Q: What is the target, and where does the antibody sit?

A: It is an XRE-family helix-turn-helix transcriptional regulator from Bacillota, possibly just one domain. The site combines its N-terminal helix with helices and loops farther along the chain. All structures and binding effects here, however plausible, are computed rather than measured.

Q: Here is the target: MRDWLKEIRRQRGYTQEKVAELSNIQRAYYTMIESGNRNPSVSAAKAIGSALGFDWTIFFENKRNETKQNTTSAS

And the starting Fv, numbered sequentially along each chain: VH: EVKLVESGGGLVQPGGSLRLACATSGFNFNDYFMSWVRQPPGKALEWLGFIIYHNGETTTEYSASVKGRFTISRDNSQSSLYLQMNTLRAEDSATYYCARGSRDDPLVFPYWGQGTLVTVSA VL: DIVMTQSPSSLAVSAGEKVTMNCKSSQSLLISSLNRNYLAWYQQKPGQSPKLLIYWASTRYSGVPDRFTGSGSGTDFALTISSVQAEDLAVYYCKQHYKGITFGGGTKLEIK

Co-folded model of the target and the binder:
Amino acid sequence: MRDWLKEIRRQRGYTQEKVAELSNIQRAYYTMIESGNRNPSVSAAKAIGSALGFDWTIFFENKRNETKQNTTSAS
Amino acid sequence: EVKLVESGGGLVQPGGSLRLACATSGFNFNDYFMSWVRQPPGKALEWLGFIIYHNGETTTEYSASVKGRFTISRDNSQSSLYLQMNTLRAEDSATYYCARGSRDDPLVFPYWGQGTLVTVSA
Amino acid sequence: DIVMTQSPSSLAVSAGEKVTMNCKSSQSLLISSLNRNYLAWYQQKPGQSPKLLIYWASTRYSGVPDRFTGSGSGTDFALTISSVQAEDLAVYYCKQHYKGITFGGGTKLEIK
């Protein structure tokens, strides 16, 4: 779960669908990114950061900086 | 030992072009964000842009002050970073630094080169 | 853009004294769910390149003496040097990277 991304989105008053629209990505893709189930491409990260007004490189901080989906999710 | 060395600075006329290089050693170049930062004489630091290599792709980001005029590139085989500066103006006169991101945060800069001076003057 | 304002612009103190310098941002640098402020401090000694002191507002970079302490959150930050030494003569810059990257104007520290 990327709680930091959810926090930023909610501060702007946007739904997940609105962020996906502004970022020109599918809503399901944004939902998986926010939940931590999928890492964004650099292109998606840049678009989301632009839409929400934060530096997209936050997606690329070390593991401590993300709400982890842990590597044991399995096989 | 991590080492960054800038080169290519000098005197150039307004409207001219210049290409700076940053030679790196002592770390895996492909694993880190690299930034360019400048400092006009006696003034504050100004970030210019960064470049990353991620999943076989290269991505750049630029400050508004240089977007469209400056281009950051990298040569992973030579562990080198470049700054192509076009349409130079007097306000581009500065010492230019390359800086390496940290492992914890790509926009935190623990390592800097010594800088190379660019003077834009008629 | 996020504007970074440092104060004072300069100060002079005697060796051994405590110094606090301030950095203010025009908008919050905090992501509460990470408990993280996107603020760093750099030291630049005369004729040298900047050196990282503090990141995430209060995390001391490896090898930085413990007399350097970063504090604050949100929009108001401080760098404190608990017992200033002669080698601390420098300009100190704060920098945000919550949105874009912006340095403050610097605080020049002189040792009497």
């Amino acid at each position: 779960m990327r709680d930091w991304l959810k926090e930023i989105r909610r501060q702007r008053g946007y739904t997940q669908e609105k962020v996906a629209e502004l970022s020109n990505i599918q809503r399901a893709y944004y939902t998986m990114i926010e939940s931590g189930n999928r890492n964004p491409s650099v292109s998606a990260a840049k678009a989301i950061g632009s839409a929400l007004g934060f530096d997209w490189t936050i997606f690329f901080e070390n593991k401590r900086n993300e709400t982890k989906q842990n590597t044991t999710s399995a096989s | 030992e991590v080492k960054l060395v800038e080169s290519g600075g000098g005197l150039v006329q307004p409207g001219g072009s210049l290409r700076l290089a940053c030679a790196t050693s002592g770390f895996n170049f492909n694993d880190y964000f690299m930034s360019w930062v400048r400092q006009p004489p006696g003034k504050a630091l100004e970030w210019l842009g960064f470049i990353i290599y991620h999943n076989g792709e290269t991505t750049t980001e630029y400050s508004a002050s240089v977007k469209g005029r400056f281009t950051i590139s990298r040569d992973n085989s030579q562990s080198s970073l470049y700054l192509q500066m076009n349409t130079l103006r007097a306000e581009d006169s500065a010492t230019y630094y390359c800086a390496r991101g940290s492992r914890d945060d790509p926009l935190v800069f623990p390592y800097w080169g010594q800088g190379t001076l660019v003077t834009v003057s008629a | 853009d996020i504007v970074m304002t440092q104060s004072p612009s300069s100060l002079a103190v005697s060796a051994g004294e405590k110094v606090t310098m301030n950095c203010k941002s025009s908008q919050s640098l905090l992501i509460s769910s990470l408990n993280r402020n996107y603020l760093a401090w750099y030291q630049q000694k005369p004729g040298q390149s900047p050196k990282l002191l503090i990141y995430w507002a209060s995390t001391r970079y490896s090898g930085v003496p413990d007399r350097f302490t970063g504090s604050g959150s949100g929009t108001d930050f401080a760098l404190t040097i608990s017992s200033v030494q002669a080698e601390d003569l420098a300009v100190y810059y704060c920098k945000q990277h919550y949105k874009g990257i912006t340095f403050g104007g610097g605080t020049k520290l002189e040792i009497k």

VL Ser32 hydrogen-bonds through its backbone to target Glu7, and VL Leu34 rests on target Trp4. Rate Ser32Asn + Leu34Asn as positive, negative, or null for affinity.

A: Negative, the prediction says, so both are dropped. No reliable pose emerges. Losing a nonpolar partner for Trp4 may matter, but the edits cannot be separated.

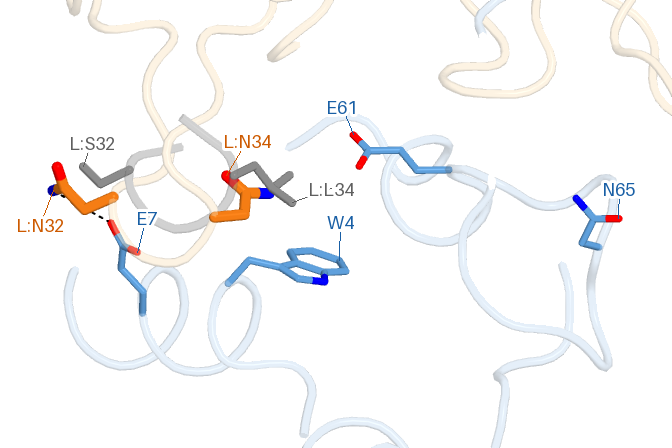
VL Ser32Asn + Leu34Asn with target Trp4, Glu7, Glu61 and Asn65; old side chains are gray, new ones orange and target residues blue. The close-ups each come from a single predicted structure, whose polar contacts are dashed; a bond that most other predictions lack is treated as absent in the text.

Q: VL Lys99 touches target Gly53. Would Lys99Tyr make the binder better?

A: Yes, by a large predicted margin, making this the best design so far. Tyrosine keeps Gly53 and adds target Phe54, though VH Pro106 leaves target Glu61. A flat ring probably suits the backbone exposed at glycine.

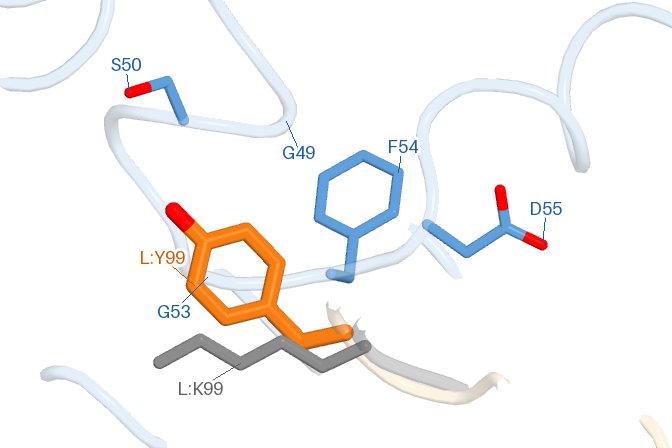
VL Lys99Tyr with target Gly53, Phe54 and Asp55.

Q: VH Phe50 lies against target Trp56 and Thr57. Is Phe50Leu harmful or helpful?

A: Helpful, as modelled, and it is kept. Leucine retains only Trp56, but the pose shifts: VH Phe33 gains target Trp56 and Phe60, and VH Arg103 forms a backbone hydrogen bond with target Asn62. The smaller side chain may let its neighbours settle closer.

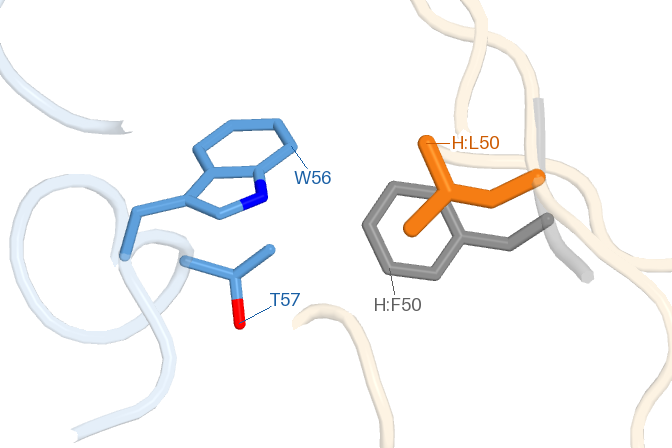
VH Phe50Leu with target Trp56 and Thr57.

Q: VH Leu107 contacts target Thr57, and VL Ile31 contacts target Trp4 and Ile8. Can you tell me whether VH Leu107Phe + VL Ile31Tyr improves or worsens binding?

A: It greatly worsens predicted binding and is discarded. The antibody docks differently, with Phe107 on target Val42 and Trp56, and Tyr31 against Ser50 and Trp56, hydrogen-bonding to the Lys46 and Ser50 backbone. One or both rings may be too bulky for the earlier fit.

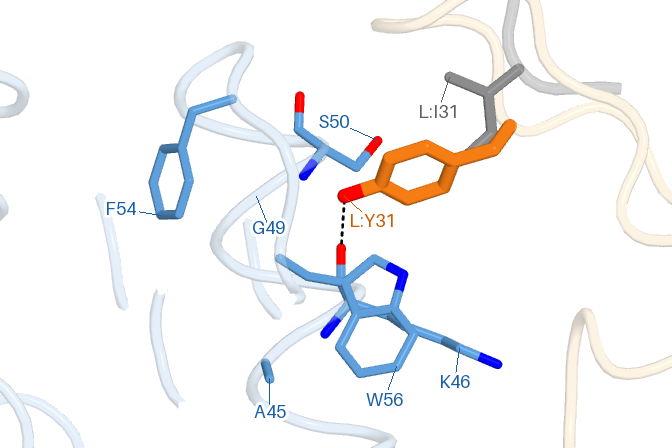
VL Ile31Tyr with target Lys46, Ser50 and Trp56.

Q: VH Tyr32 grazes target Arg64. VL Tyr98 lies against target Phe54 and bonds backbone to backbone with Asp55. How would you rate VH Tyr32Asn + VL Tyr98Leu?

A: Strongly negative in the prediction, so neither stays. Asn32 has no lasting contact, and Leu98 keeps the backbone bond but loses Phe54. The pose shifts, adding polar contacts to target Asn65 and Glu66 while VH His54 leaves Phe60. Lost aromatic packing is a plausible cause, though neither edit is isolated.

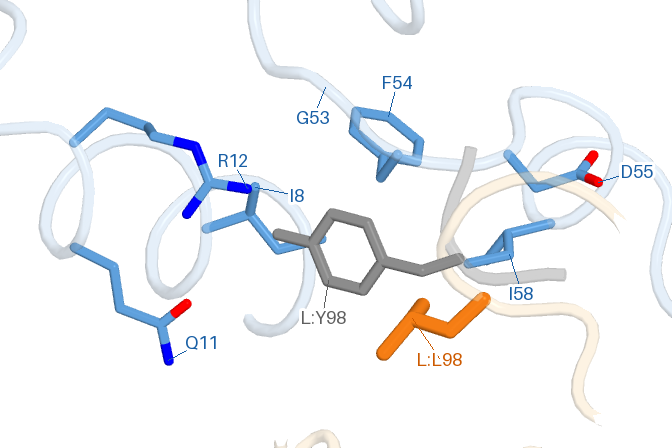
VL Tyr98Leu with target Gly53, Phe54 and Asp55.

Q: VH Arg103 has its backbone bond to target Asn62 and presses against the similarly charged Arg64. Would Arg103Ile be an improvement?

A: Probably not; predicted binding looks unchanged, and arginine stays. Isoleucine keeps the backbone bond, which needs no particular side chain. Losing both repulsion and packing at Arg64 may cancel out.

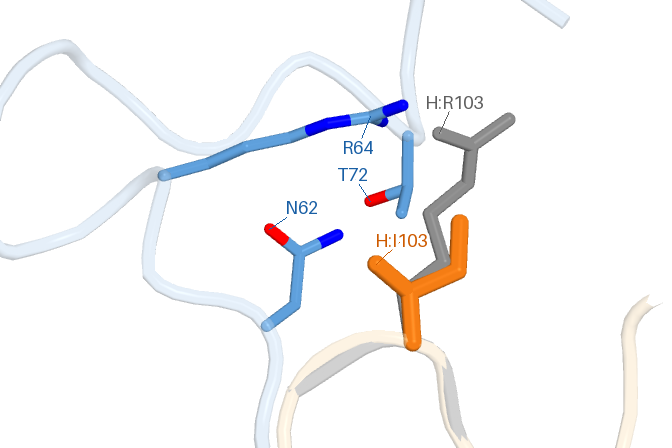
VH Arg103Ile with target Asn62 and Arg64.

Q: VL Tyr99 covers target Gly53 and Phe54. Is the reversal, Tyr99Lys, harmful or helpful?

A: Harmful, by the prediction, so tyrosine remains. Lysine reaches only Gly53, suggesting that the Phe54 contact contributes in this design.

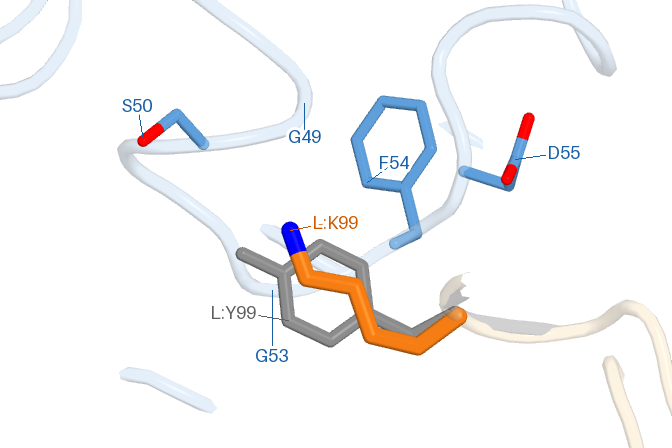
VL Tyr99Lys with target Gly53, Phe54 and Asp55.

Q: VL Ser33 touches target Asp3 and hydrogen-bonds to Glu7 and the Trp4 backbone. VL Asn37 has no persistent contact. Does Ser33Gly + Asn37Lys improve or worsen binding?

A: It is predicted to worsen it and is left behind. Gly33 keeps only a backbone bond to Glu7, and Lys37 finds no partner. VL Ser32 switches its Glu7 bond from backbone to side chain, and VH Arg103 loses target Asn62. The Ser33 hydroxyl probably helps anchor the helix's start, though Lys37 may share the blame.

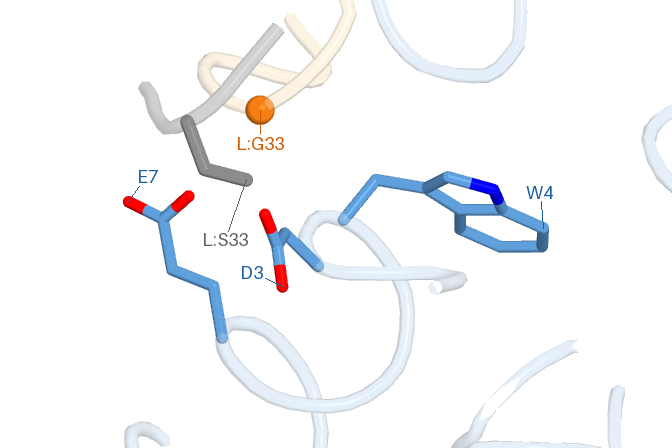
VL Ser33Gly with target Asp3, Trp4 and Glu7.

Q: VH Asp105 sits near the like charge of target Glu61, with which VL Arg36 forms a salt bridge. Rate VH Asp105Leu + VL Arg36Ile for affinity.

A: Positive, as computed, giving a new best design so far. Leu105 lies against Glu61, while Ile36 makes no regular contact. VH Asp104 gains a hydrogen bond to target Asn62 and VL Gly100 one to Asp55, though VH Arg103 loses Asn62 and VH Pro106 loses Phe60. Relieving repulsion may outweigh the lost salt bridge, but credit belongs to the pair.

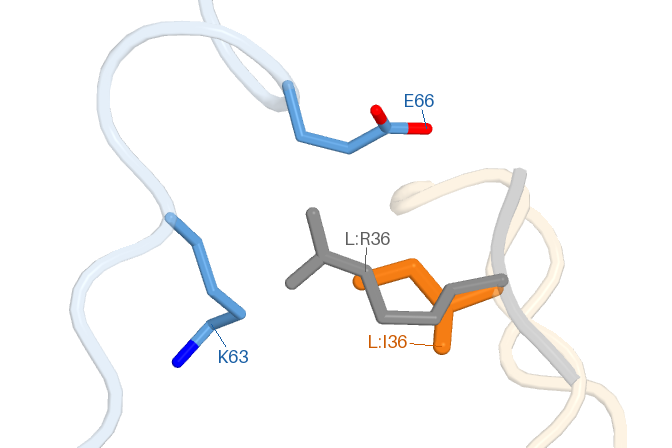
VL Arg36Ile with target Lys63 and Glu66.

Q: VL Ser32 still bonds through its backbone to target Glu7, and VL Tyr98 holds target Phe54 and Asp55. Would Ser32Pro + Tyr98Asn make the binder better?

A: Probably not; the prediction is far worse, with no trustworthy pose, and both are rejected. Proline lacks a backbone NH to donate, and asparagine offers Phe54 no ring. Either loss could be responsible.

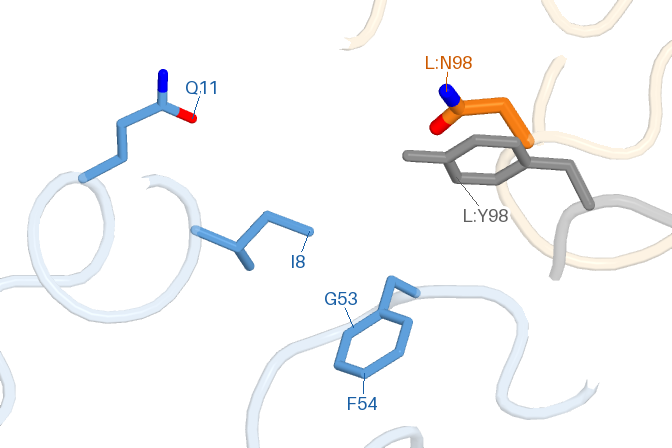
VL Tyr98Asn with target Gly53 and Phe54.

Q: In the current design, VL Tyr99 still meets target Gly53 and Phe54. Is Tyr99Lys harmful or helpful here?

A: Neither, apparently: predicted binding is about the same, and tyrosine stays. Lysine again loses Phe54, so these contacts don't explain the different outcome. Tyrosine's advantage may depend on the rest of the interface.

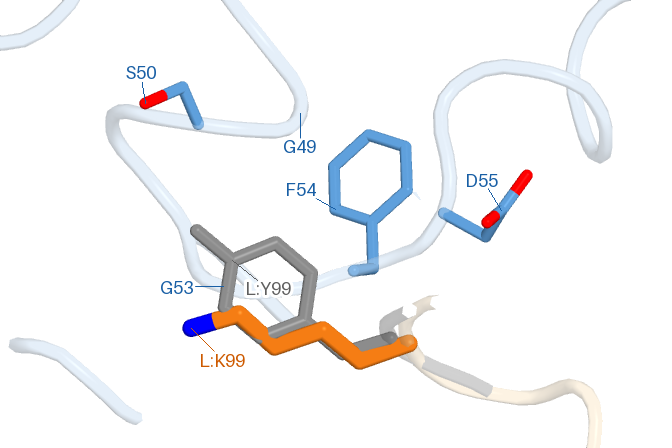
VL Tyr99Lys with target Gly53, Phe54 and Asp55.

Q: VL Ile31 nestles against target Trp4 and Ile8. Can you tell me whether Ile31Glu improves or worsens binding?

A: It worsens it sharply in the model, leaving no dependable pose, so isoleucine stays. A carboxylate is probably unwelcome on this nonpolar patch, especially near target Glu7.

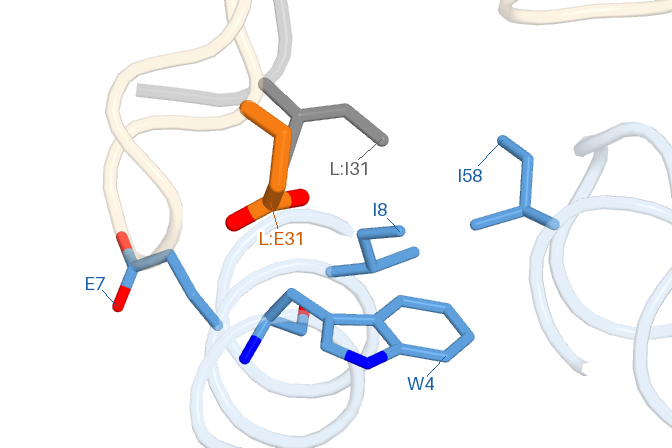
VL Ile31Glu with target Trp4, Glu7, Ile8 and Ile58.

Q: Beside that Ile31 contact, VL Leu34 touches target Trp4 and Lys63. Rate the variant with VL Ile31Val + Leu34Asn.

A: Negative for predicted affinity, and it is not kept. Valine preserves Trp4 and Ile8, but asparagine only brushes Trp4 and Lys63. VL Tyr38 loses target Glu61 and VL Gly100 loses Asp55, despite new contacts elsewhere. Both variants containing Asn34 fare worse, which casts suspicion on it without isolating it.

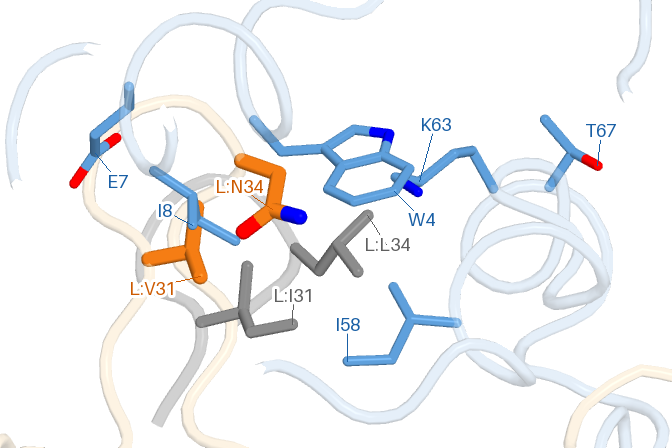
VL Ile31Val + Leu34Asn with target Trp4, Ile8 and Lys63.

Q: VL Asn35 just skims target Asn70. Would Asn35Ile make the binder better?

A: Probably not; it looks unchanged in the prediction, and asparagine stays. Isoleucine finds no stable partner, so this position seems peripheral.

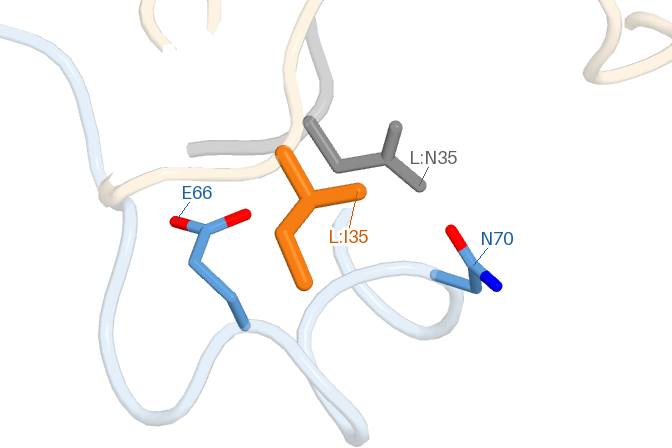
VL Asn35Ile with target Glu66 and Asn70.

Q: VH Ile52 only just reaches target Trp56, and VL Ile101 has no consistent contact. Is VH Ile52Phe + VL Ile101Val harmful or helpful?

A: Helpful, according to the prediction, and both are kept. Phe52 fits against target Trp56 and Phe60, VH Thr59 gains Trp56, and VH Pro106 regains Phe60. Val101 stays off the target. The ring plausibly fills a gap beside the aromatic pair, though an indirect contribution from valine is possible.

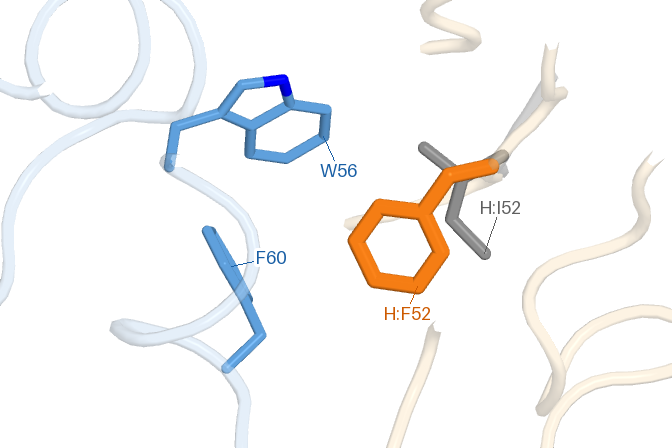
VH Ile52Phe with target Trp56 and Phe60.

Q: Which design comes out best overall?

A: That one, carrying VH Phe50Leu + Ile52Phe + Asp105Leu and VL Arg36Ile + Lys99Tyr + Ile101Val. Its predicted binding is far better than the starting design's, and its interface is modelled with confidence.

Its sequence is: VH: EVKLVESGGGLVQPGGSLRLACATSGFNFNDYFMSWVRQPPGKALEWLGLIFYHNGETTTEYSASVKGRFTISRDNSQSSLYLQMNTLRAEDSATYYCARGSRDLPLVFPYWGQGTLVTVSA VL: DIVMTQSPSSLAVSAGEKVTMNCKSSQSLLISSLNINYLAWYQQKPGQSPKLLIYWASTRYSGVPDRFTGSGSGTDFALTISSVQAEDLAVYYCKQHYYGVTFGGGTKLEIK

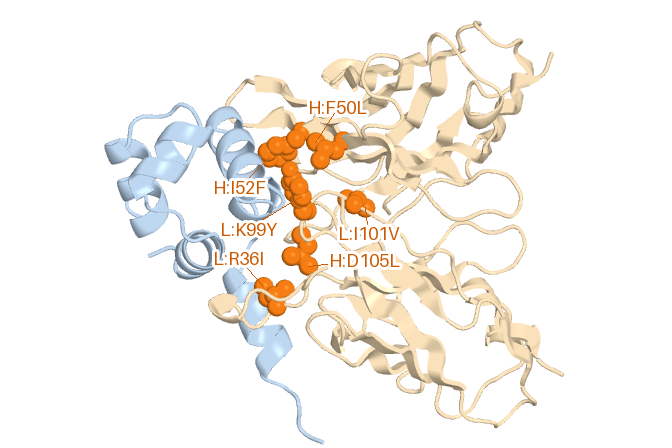
The whole final complex, with the target pale blue, the binder pale orange and side chains that differ from the start as orange spheres.

Q: What does this target want from a binder?

A: The predictions favor well-fitted nonpolar side chains around target Trp56, Thr57 and Phe60: rings at VH 33 and 52, the smaller leucine at VH 50, and VH Pro106 and Leu107 alongside. At target Trp4 and Ile8, they favor aliphatic VL Ile31 and Leu34, with VL Ser32 and Ser33 hydrogen-bonding to Glu7. Target Phe54 appears to suit tyrosines at VL 98 and 99, although the benefit at 99 varies with the design.

Near target Glu61, they favor neutral VH Leu105, adopted together with VL Ile36, while VL Tyr38 supplies a hydrogen bond. Backbone bonds from VH Asp104 to target Asn62, and from VL Tyr98 and Gly100 to Asp55, complete the fit. The swaps at VH 103 and VL 35 matter little.

The clearest thing to avoid is an acid at VL 31. On the weaker evidence of paired edits, the predictions also disfavor adding rings at VL 31 and VH 107 together, replacing either VL serine, putting asparagine at VL 34, or removing the ring at VL 98.